# Reading mutations in a minibinder for a Clostridium protein

The target is a cytochrome b5 heme-binding domain-containing protein from Clostridium.

Target sequence: MLRRSDCTYSEAYIPQIKKARLSEMENVYRYRNILTGLTDKYYRDMMLEALTDCIIHLSKYDYILYLNLERNLSNRKNLRQVKEFTIEELSRYDGSNGNPAYVAVNGVVYDLSSEASWGGGTHFGLTAGMDLTLHFEKCHSTPPILSKLPKVGILKS

Starting binder: MDYEKKIKKLIKLKKKIADEIKDSDSEEESIKGLYRFSIISSKLASLNKKLFKLGLKIKKYLKKGNIEKVEELIDKAFKYLEELN

In silico complex, binder last:
């Protein structure tokens, strides 16, 4: 699985990564064109492997470029006051042992600590400290109670 | 539109929503803005994961010698590349 920790980079290399990405895009289409007319199994297998490697390289370059753009946006002053939670950080706010009770729905983290219907960090079998997006998608809408809860941040992808 | 331009457009939209959240007097509008912000962030992450997962699957079937499956998955990869461009 492709994760943030799987793709590290220096900002100084971003122009080089953009150039490499363009080269790989040209290569995937070049290799596909070669494969259209190629019938020799040995050479077809070689071109399929090369094409596959280009596809994987493209995905890594695109992810690095995405992380760079995301970092630049997150460093802006207007986003500094919005707290970002990782899923690991969110899991600590499960309402137990005096901890606040937080939940994430569609990437927004809400504080449930004062909401009696979520006593002890649970509600309808759901647990605080979790991303509940899929559970609320089954209900076809964001529950109205969320609009009344304090928002404490956003969930990092 | 190429992949980089599509991602830049989504990031610009993400920034615009962040500005609207900052300027909002309404708690409900701030919640809606944070919701939209996180959806765009999740979509950006999802776009990158689709191509990577597909590349790994292609490599698996290529090693197994299942060329019919490899070609099918390559067609899917090109379809994703076209959607991103």
């Amino acid at each position: 699985m492709l994760r943030r920790s799987d793709c590290t980079y220096s900002e100084a290399y971003i122009p080089q990564i953009k150039k490499a990405r363009l080269s790989e895009m040209e290569n995937v289409y070049r290799y596909r064109n070669i494969l259209t007319g190629l019938t020799d199994k040995y050479y077809r297998d070689m071109m399929l492997e090369a094409l596959t490697d280009c596809i994987i390289h493209l995905s890594k370059y695109d992810y690095i470029l995405y992380l760079n753009l995301e970092r630049n946006l997150s460093n802006r002053k207007n986003l500094r006051q919005v707290k970002e939670f990782t899923i690991e950080e969110l899991s600590r706010y499960d309402g137990s042992n005096g901890n606040p009770a937080y939940v994430a729905v569609n990437g927004v983290v809400y504080d449930l600590s004062s909401e009696a219907s979520w006593g002890g960090g649970t509600h309808f079998g759901l647990t605080a400290g979790m991303d509940l997006t899929l559970h609320f998608e089954k209900c076809h809408s964001t529950p109205p109670i969320l609009s009344k809860l304090p928002k404490v941040g956003i969930l990092k992808s | 539109m190429d992949y980089e331009k599509k991602i830049k457009k989504l990031i610009k939209l993400k920034k615009k929503i962040a500005d609207e959240i900052k300027d909002s007097d309404s708690e409900e509008e701030s919640i809606k803005g944070l919701y939209r912000f996180s959806i765009i962030s999740s979509k950006l992450a999802s776009l990158n994961k689709k191509l990577f997962k597909l590349g790994l699957k292609i490599k698996k079937y290529l090693k197994k010698g299942n060329i019919e499956k490899v070609e099918e998955l390559i067609d899917k990869a090109f379809k994703y590349l076209e959607e991103l461009n």

Every structure and every change in binding described here is predicted, not measured.

## 1. L51H + D75S

If we swap in L51H + D75S, does the binder hold the target any differently?

Result: Yes, it is predicted to lose hold. Binder L51 originally rests against target I55, L58 and S59, while binder D75 forms a salt bridge with target R32. The variant cannot be placed reliably, but a polar ring in a greasy patch and a lost charge pair are both plausible costs. The starting design remains the incumbent, the best so far.

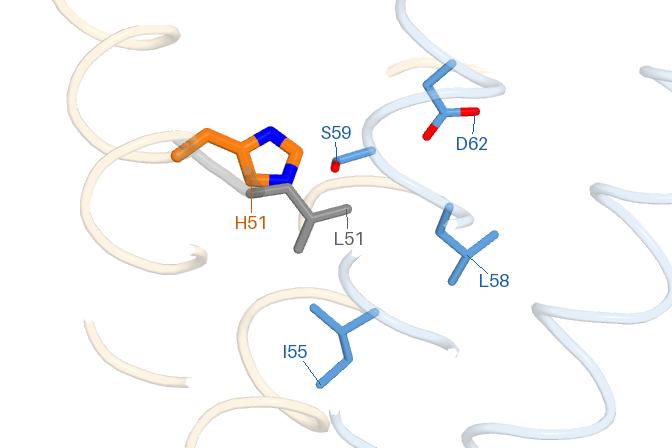
L51H beside target I55, L58, S59 and D62, with the old side chain gray, the new one orange and target residues blue. Throughout, dashed lines are the polar contacts of just the one model drawn; the text goes by what most predictions agree on, which may be fewer bonds.

## 2. K22Q + G55V

Is the interaction likely to be reinforced by K22Q + G55V?

Result: No, likely undermined. Binder K22 only grazes the target, and binder G55 lies just against target T52, I55 and I56. Valine may crowd a space that glycine leaves open, though the variant's position is too uncertain to tell.

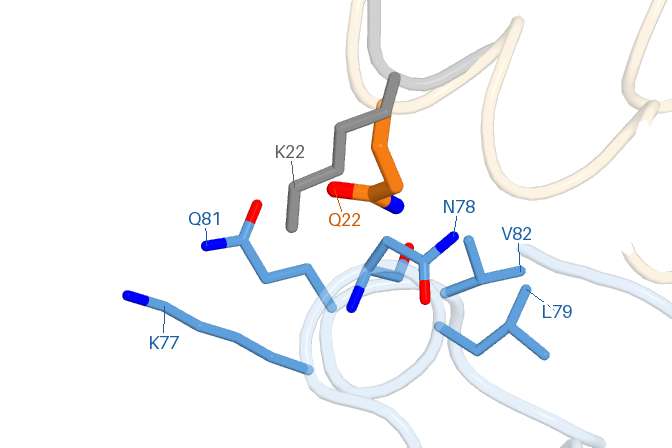
K22Q with target K77, N78, L79, Q81 and V82.

## 3. F37Q + L81F

What is your verdict on F37Q + L81F: help, hindrance or neither?

Result: A predicted hindrance. In the incumbent, binder F37 meets target L79 and I154, and binder L81 meets target L58. No trustworthy arrangement emerges for the variant. Glutamine gives up hydrophobic surface and phenylalanine adds bulk, so either could be responsible.

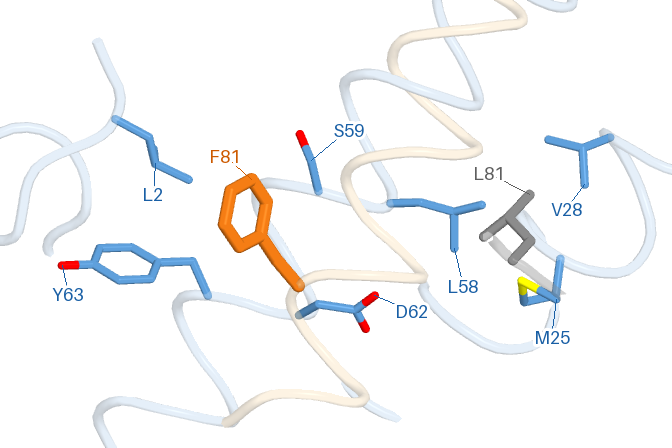
L81F with target M25, V28, L58 and D62 among its neighbors.

## 4. E27I + F52K

Does E27I + F52K change the binder's grip?

Result: Yes, the computed grip loosens. Binder E27 has no regular partner, but binder F52 nestles among target L2, I56, S59 and K60. Lysine would replace that ring with a positive charge near another lysine, a plausible penalty, although the new placement is unresolved.

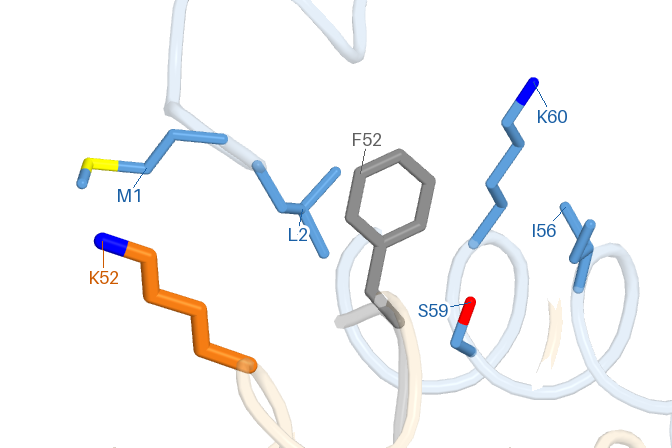
F52K with target M1, L2, I56, S59 and K60.

## 5. F52L + F78R

Should we expect F52L + F78R to reinforce the interaction?

Result: No, it is likely undermined. Binder F78 lies against target V28, Y29, R32 and L51, a mostly nonpolar site whose positive charge should disfavor arginine. Leucine at binder position 52 stays hydrophobic but offers less surface. The variant docks uncertainly, and the two effects cannot be separated.

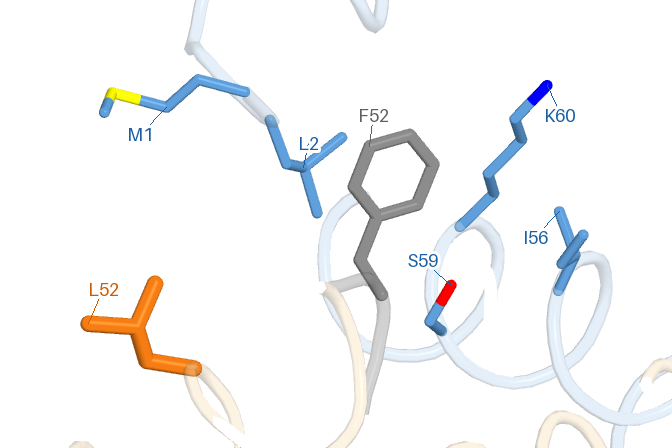
F52L with target M1, L2, I56, S59 and K60.

## 6. A18L + I58M

Is A18L + I58M a help, a hindrance or neither?

Result: A predicted help. Binder M58 keeps isoleucine's contact with target T52 and also reaches target I55, perhaps because methionine is longer and more flexible. Binder L18 loses alanine's contact with target L79. The whole binder shifts, so credit is hard to assign. Both mutations enter the incumbent.

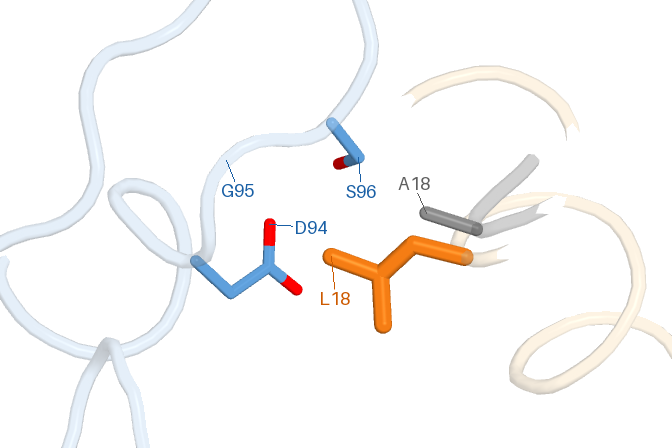
A18L with target D94, G95 and S96.

## 7. E4V + E71D

With E4V + E71D, does the binder hold on differently?

Result: Yes, it is predicted to hold far less well. Binder E4 and E71 form salt bridges with target K18 and R44, respectively. Valine cannot make such a bridge, and the shorter aspartate may fall short, though no dependable model of the complex shows this.

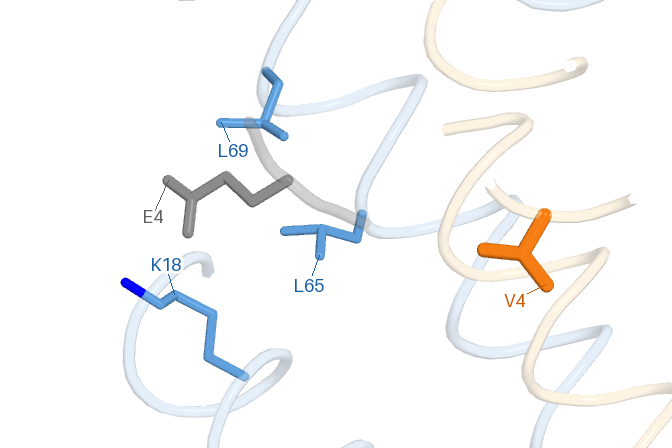
E4V with target K18, L65 and L69.

## 8. K15S + K22V

Is K15S + K22V likely to strengthen the interaction?

Result: No, it is likely to weaken it greatly. Binder K15 only brushes target L73 and S74, and binder K22 has no lasting contact, so contacts explain little. Serine and valine both favor helices less than lysine does, which might matter. The variant's placement is unclear.

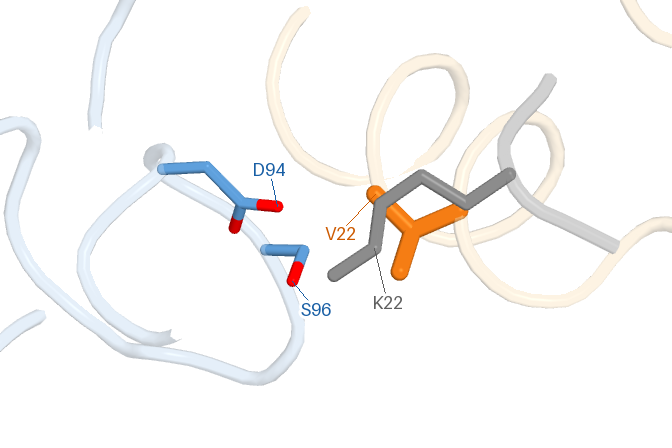
K22V with target D94 and S96.

## 9. M1L + F78L

How would you judge M1L + F78L?

Result: A hindrance, by prediction. Binder position 1 makes no consistent contact either way. Binder L78 still touches target R32 but loses target V28, Y29 and L51. Together with the F78R variant, this suggests that the site prefers a broad aromatic ring.

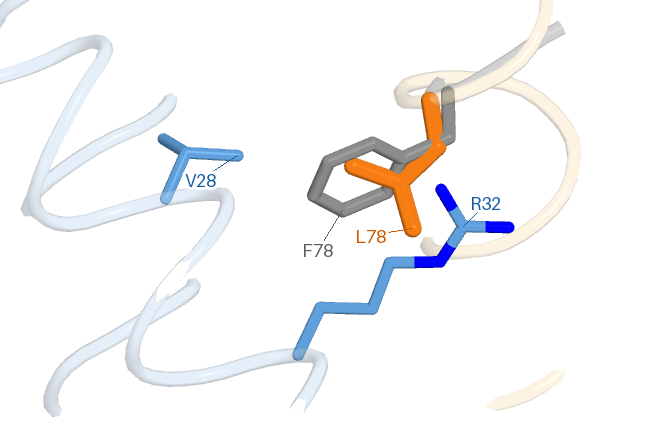
F78L with target V28 and R32.

## 10. K22D + I67Y

If we swap in K22D + I67Y, does the hold change?

Result: Yes, the modelled hold improves. Binder I67 touches only target L48; tyrosine extends to target D45 and E49 and hydrogen-bonds to E49. Its ring and hydroxyl seem suited to this partly acidic surface. Binder position 22 has no firm partner before or after, though reversing its charge could matter, and the binder shifts again. Both mutations are carried forward.

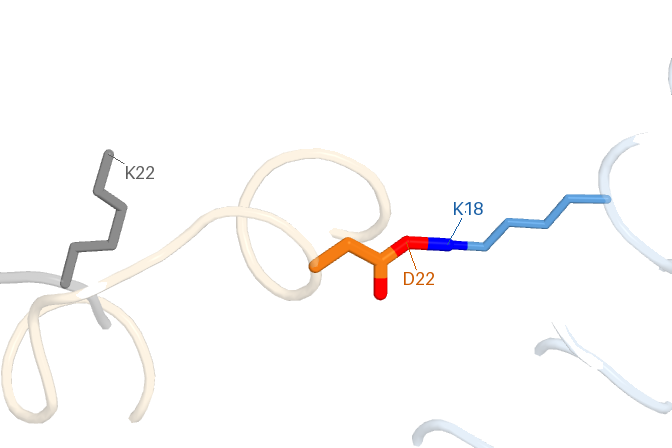
K22D with target K18.

## 11. R36F + A45Y

Is the interaction likely to be reinforced by R36F + A45Y?

Result: Yes, likely reinforced, and greatly. Binder R36 has no stable partner, whereas F36 settles among target V82, V108, K151, G153 and I154. Binder A45 merely skims target Y66, whereas Y45 lies against target Y63, Y66, L67 and E70, hydrogen-bonding to E70.

Both rings appear to cover unused hydrophobic surface. The binder also repositions, its M1 meeting target S157 and its E20 pairing with target K151. This variant becomes the incumbent.

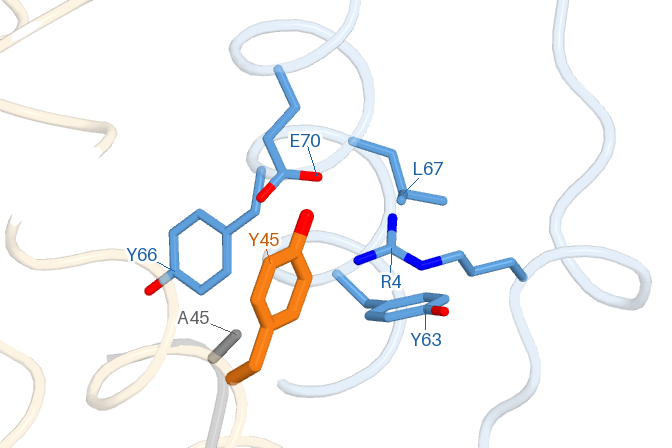
A45Y with target R4, Y63, Y66, L67 and E70.

## 12. N48Q + L81M

Does N48Q + L81M help, hinder or do neither?

Result: A large predicted hindrance. Binder N48 hydrogen-bonds to the backbone of target S59 and touches target Y66. The longer glutamine loses that bond and leans against target D62 and Y66. Binder M81 adds target M25 and L58 to leucine's contact with V28, so added contacts alone do not ensure improvement.

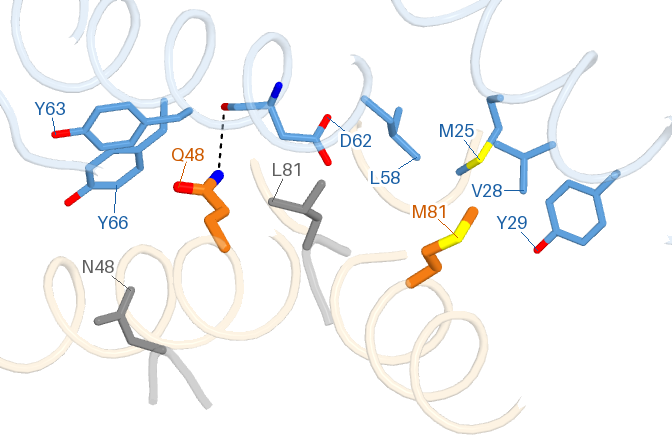
N48Q + L81M with target M25, V28, L58, D62 and Y66 among their neighbors.

## 13. F37M + E82A

Does the binder grip differently with F37M + E82A?

Result: Yes, its computed grip is far weaker. Binder F37 now sits against target Y66 and L69; methionine touches target L73 instead, and the binder moves. Binder position 82 stays at the fringe of target Y29, making the lost ring the likelier cause.

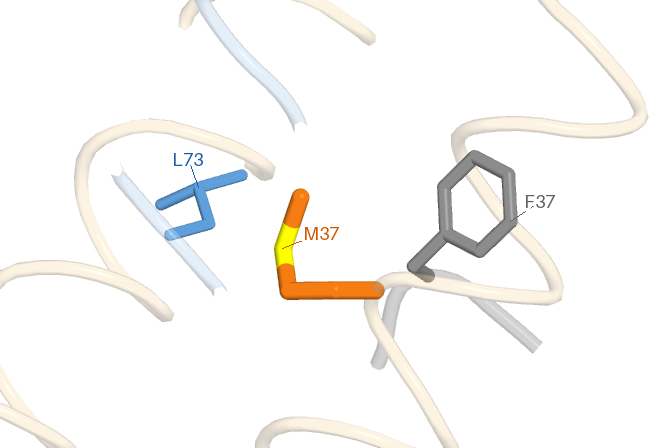
F37M with target L73.

## 14. K14G + Y61N

Would K14G + Y61N be expected to reinforce binding?

Result: No, it is expected to undermine it. Binder K14 hydrogen-bonds to target Y66, despite sitting near the like-charged target R21. Glycine removes both bond and repulsion, only grazes target L69, and may loosen the helix. Binder position 61 stays out of regular contact.

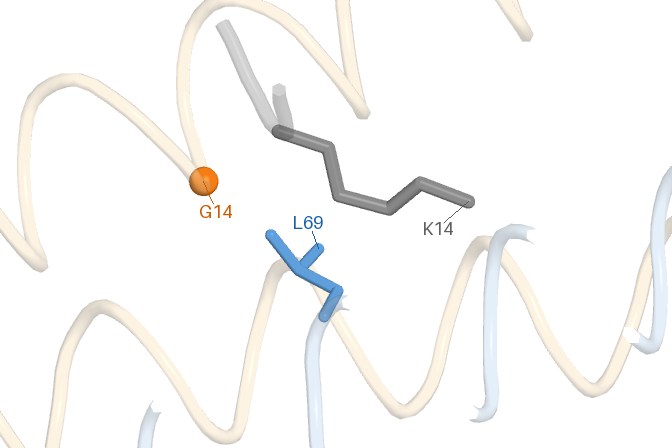
K14G with target L69.

## 15. E4D + N48Q

What is your verdict on E4D + N48Q?

Result: A major hindrance in the prediction. Binder position 4 now lacks a settled partner with either side chain. Binder Q48 again gives up the bond to target S59, this time resting only against target D62.

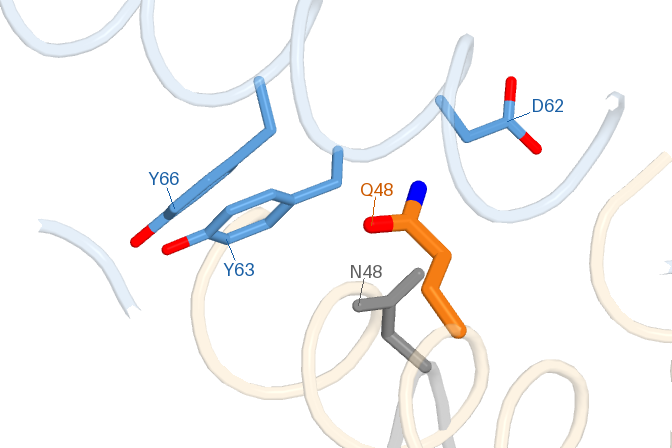
N48Q with target D62, Y63 and Y66.

## 16. E4D + S30L

If we swap in E4D + S30L, is the hold any different?

Result: Not really; it is predicted to stay about the same. Binder L30 lies along target R76 and R80, where serine only skirts R76, but the binder shifts and its M1 leaves target S157. Gains and losses may cancel. Binder D4 remains unengaged and seems tolerated, pointing to N48Q as the previous variant's problem. The incumbent stays.

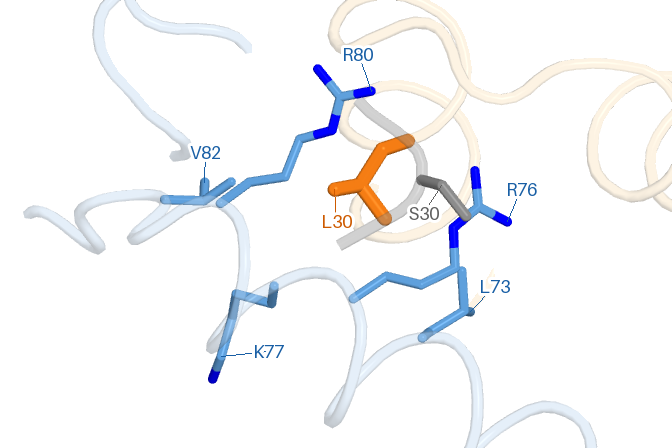
S30L with target L73, R76, K77, R80 and V82.

## 17. N48Q + E82D

Is the interaction likely to be reinforced by N48Q + E82D?

Result: No, likely undermined, and badly. Binder D82 gains a salt bridge with target R32, but binder Q48 scarcely reaches target S59 and D62. Every N48Q variant loses the backbone bond and fares far worse, suggesting that asparagine's length matters.

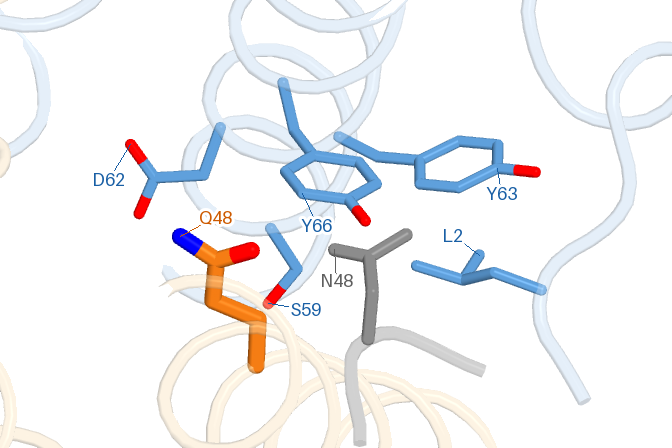
N48Q with target L2, S59, D62, Y63 and Y66.

## What this target wants

The best design is variant 11, carrying A18L + K22D + R36F + A45Y + I58M + I67Y. It has a confidently modelled interface and is predicted to bind far better than the start.

Final binder: MDYEKKIKKLIKLKKKILDEIDDSDSEEESIKGLYFFSIISSKLYSLNKKLFKLGLKMKKYLKKGNYEKVEELIDKAFKYLEELN

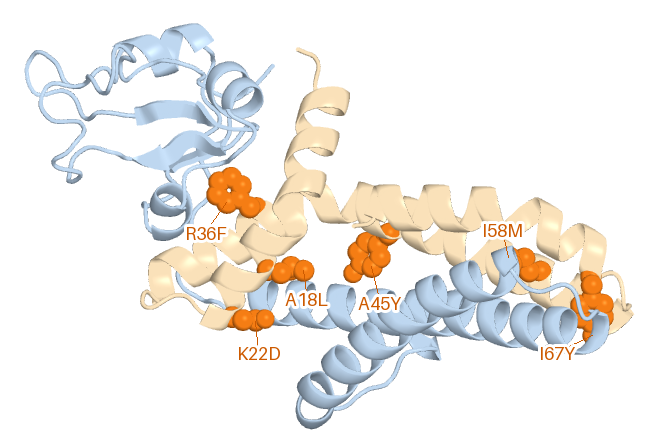
The final complex, with the target pale blue, the binder pale orange and the changed side chains as orange spheres.

The predictions favor aromatic rings across the interface: binder F36 near target V82 and I154, F37 against target Y66 and L69, F52 by target L2 and K60, and F78 between target V28 and R32. Where nonpolar surface borders a glutamate, they favor tyrosine, as with binder Y45 at target E70 and binder Y67 at target E49. Binder L51 and M58 supply aliphatic cover for target I55.

Among polar residues, they favor keeping the short binder N48 at the target S59 backbone, and binder E71 and D75 opposite target R44 and R32. Since mutations come in pairs, these individual preferences remain inferences.

The predictions discourage lengthening binder N48, replacing the rings at binder positions 37, 52 and 78 with nonaromatic side chains, and putting polar groups into the hydrophobic patches.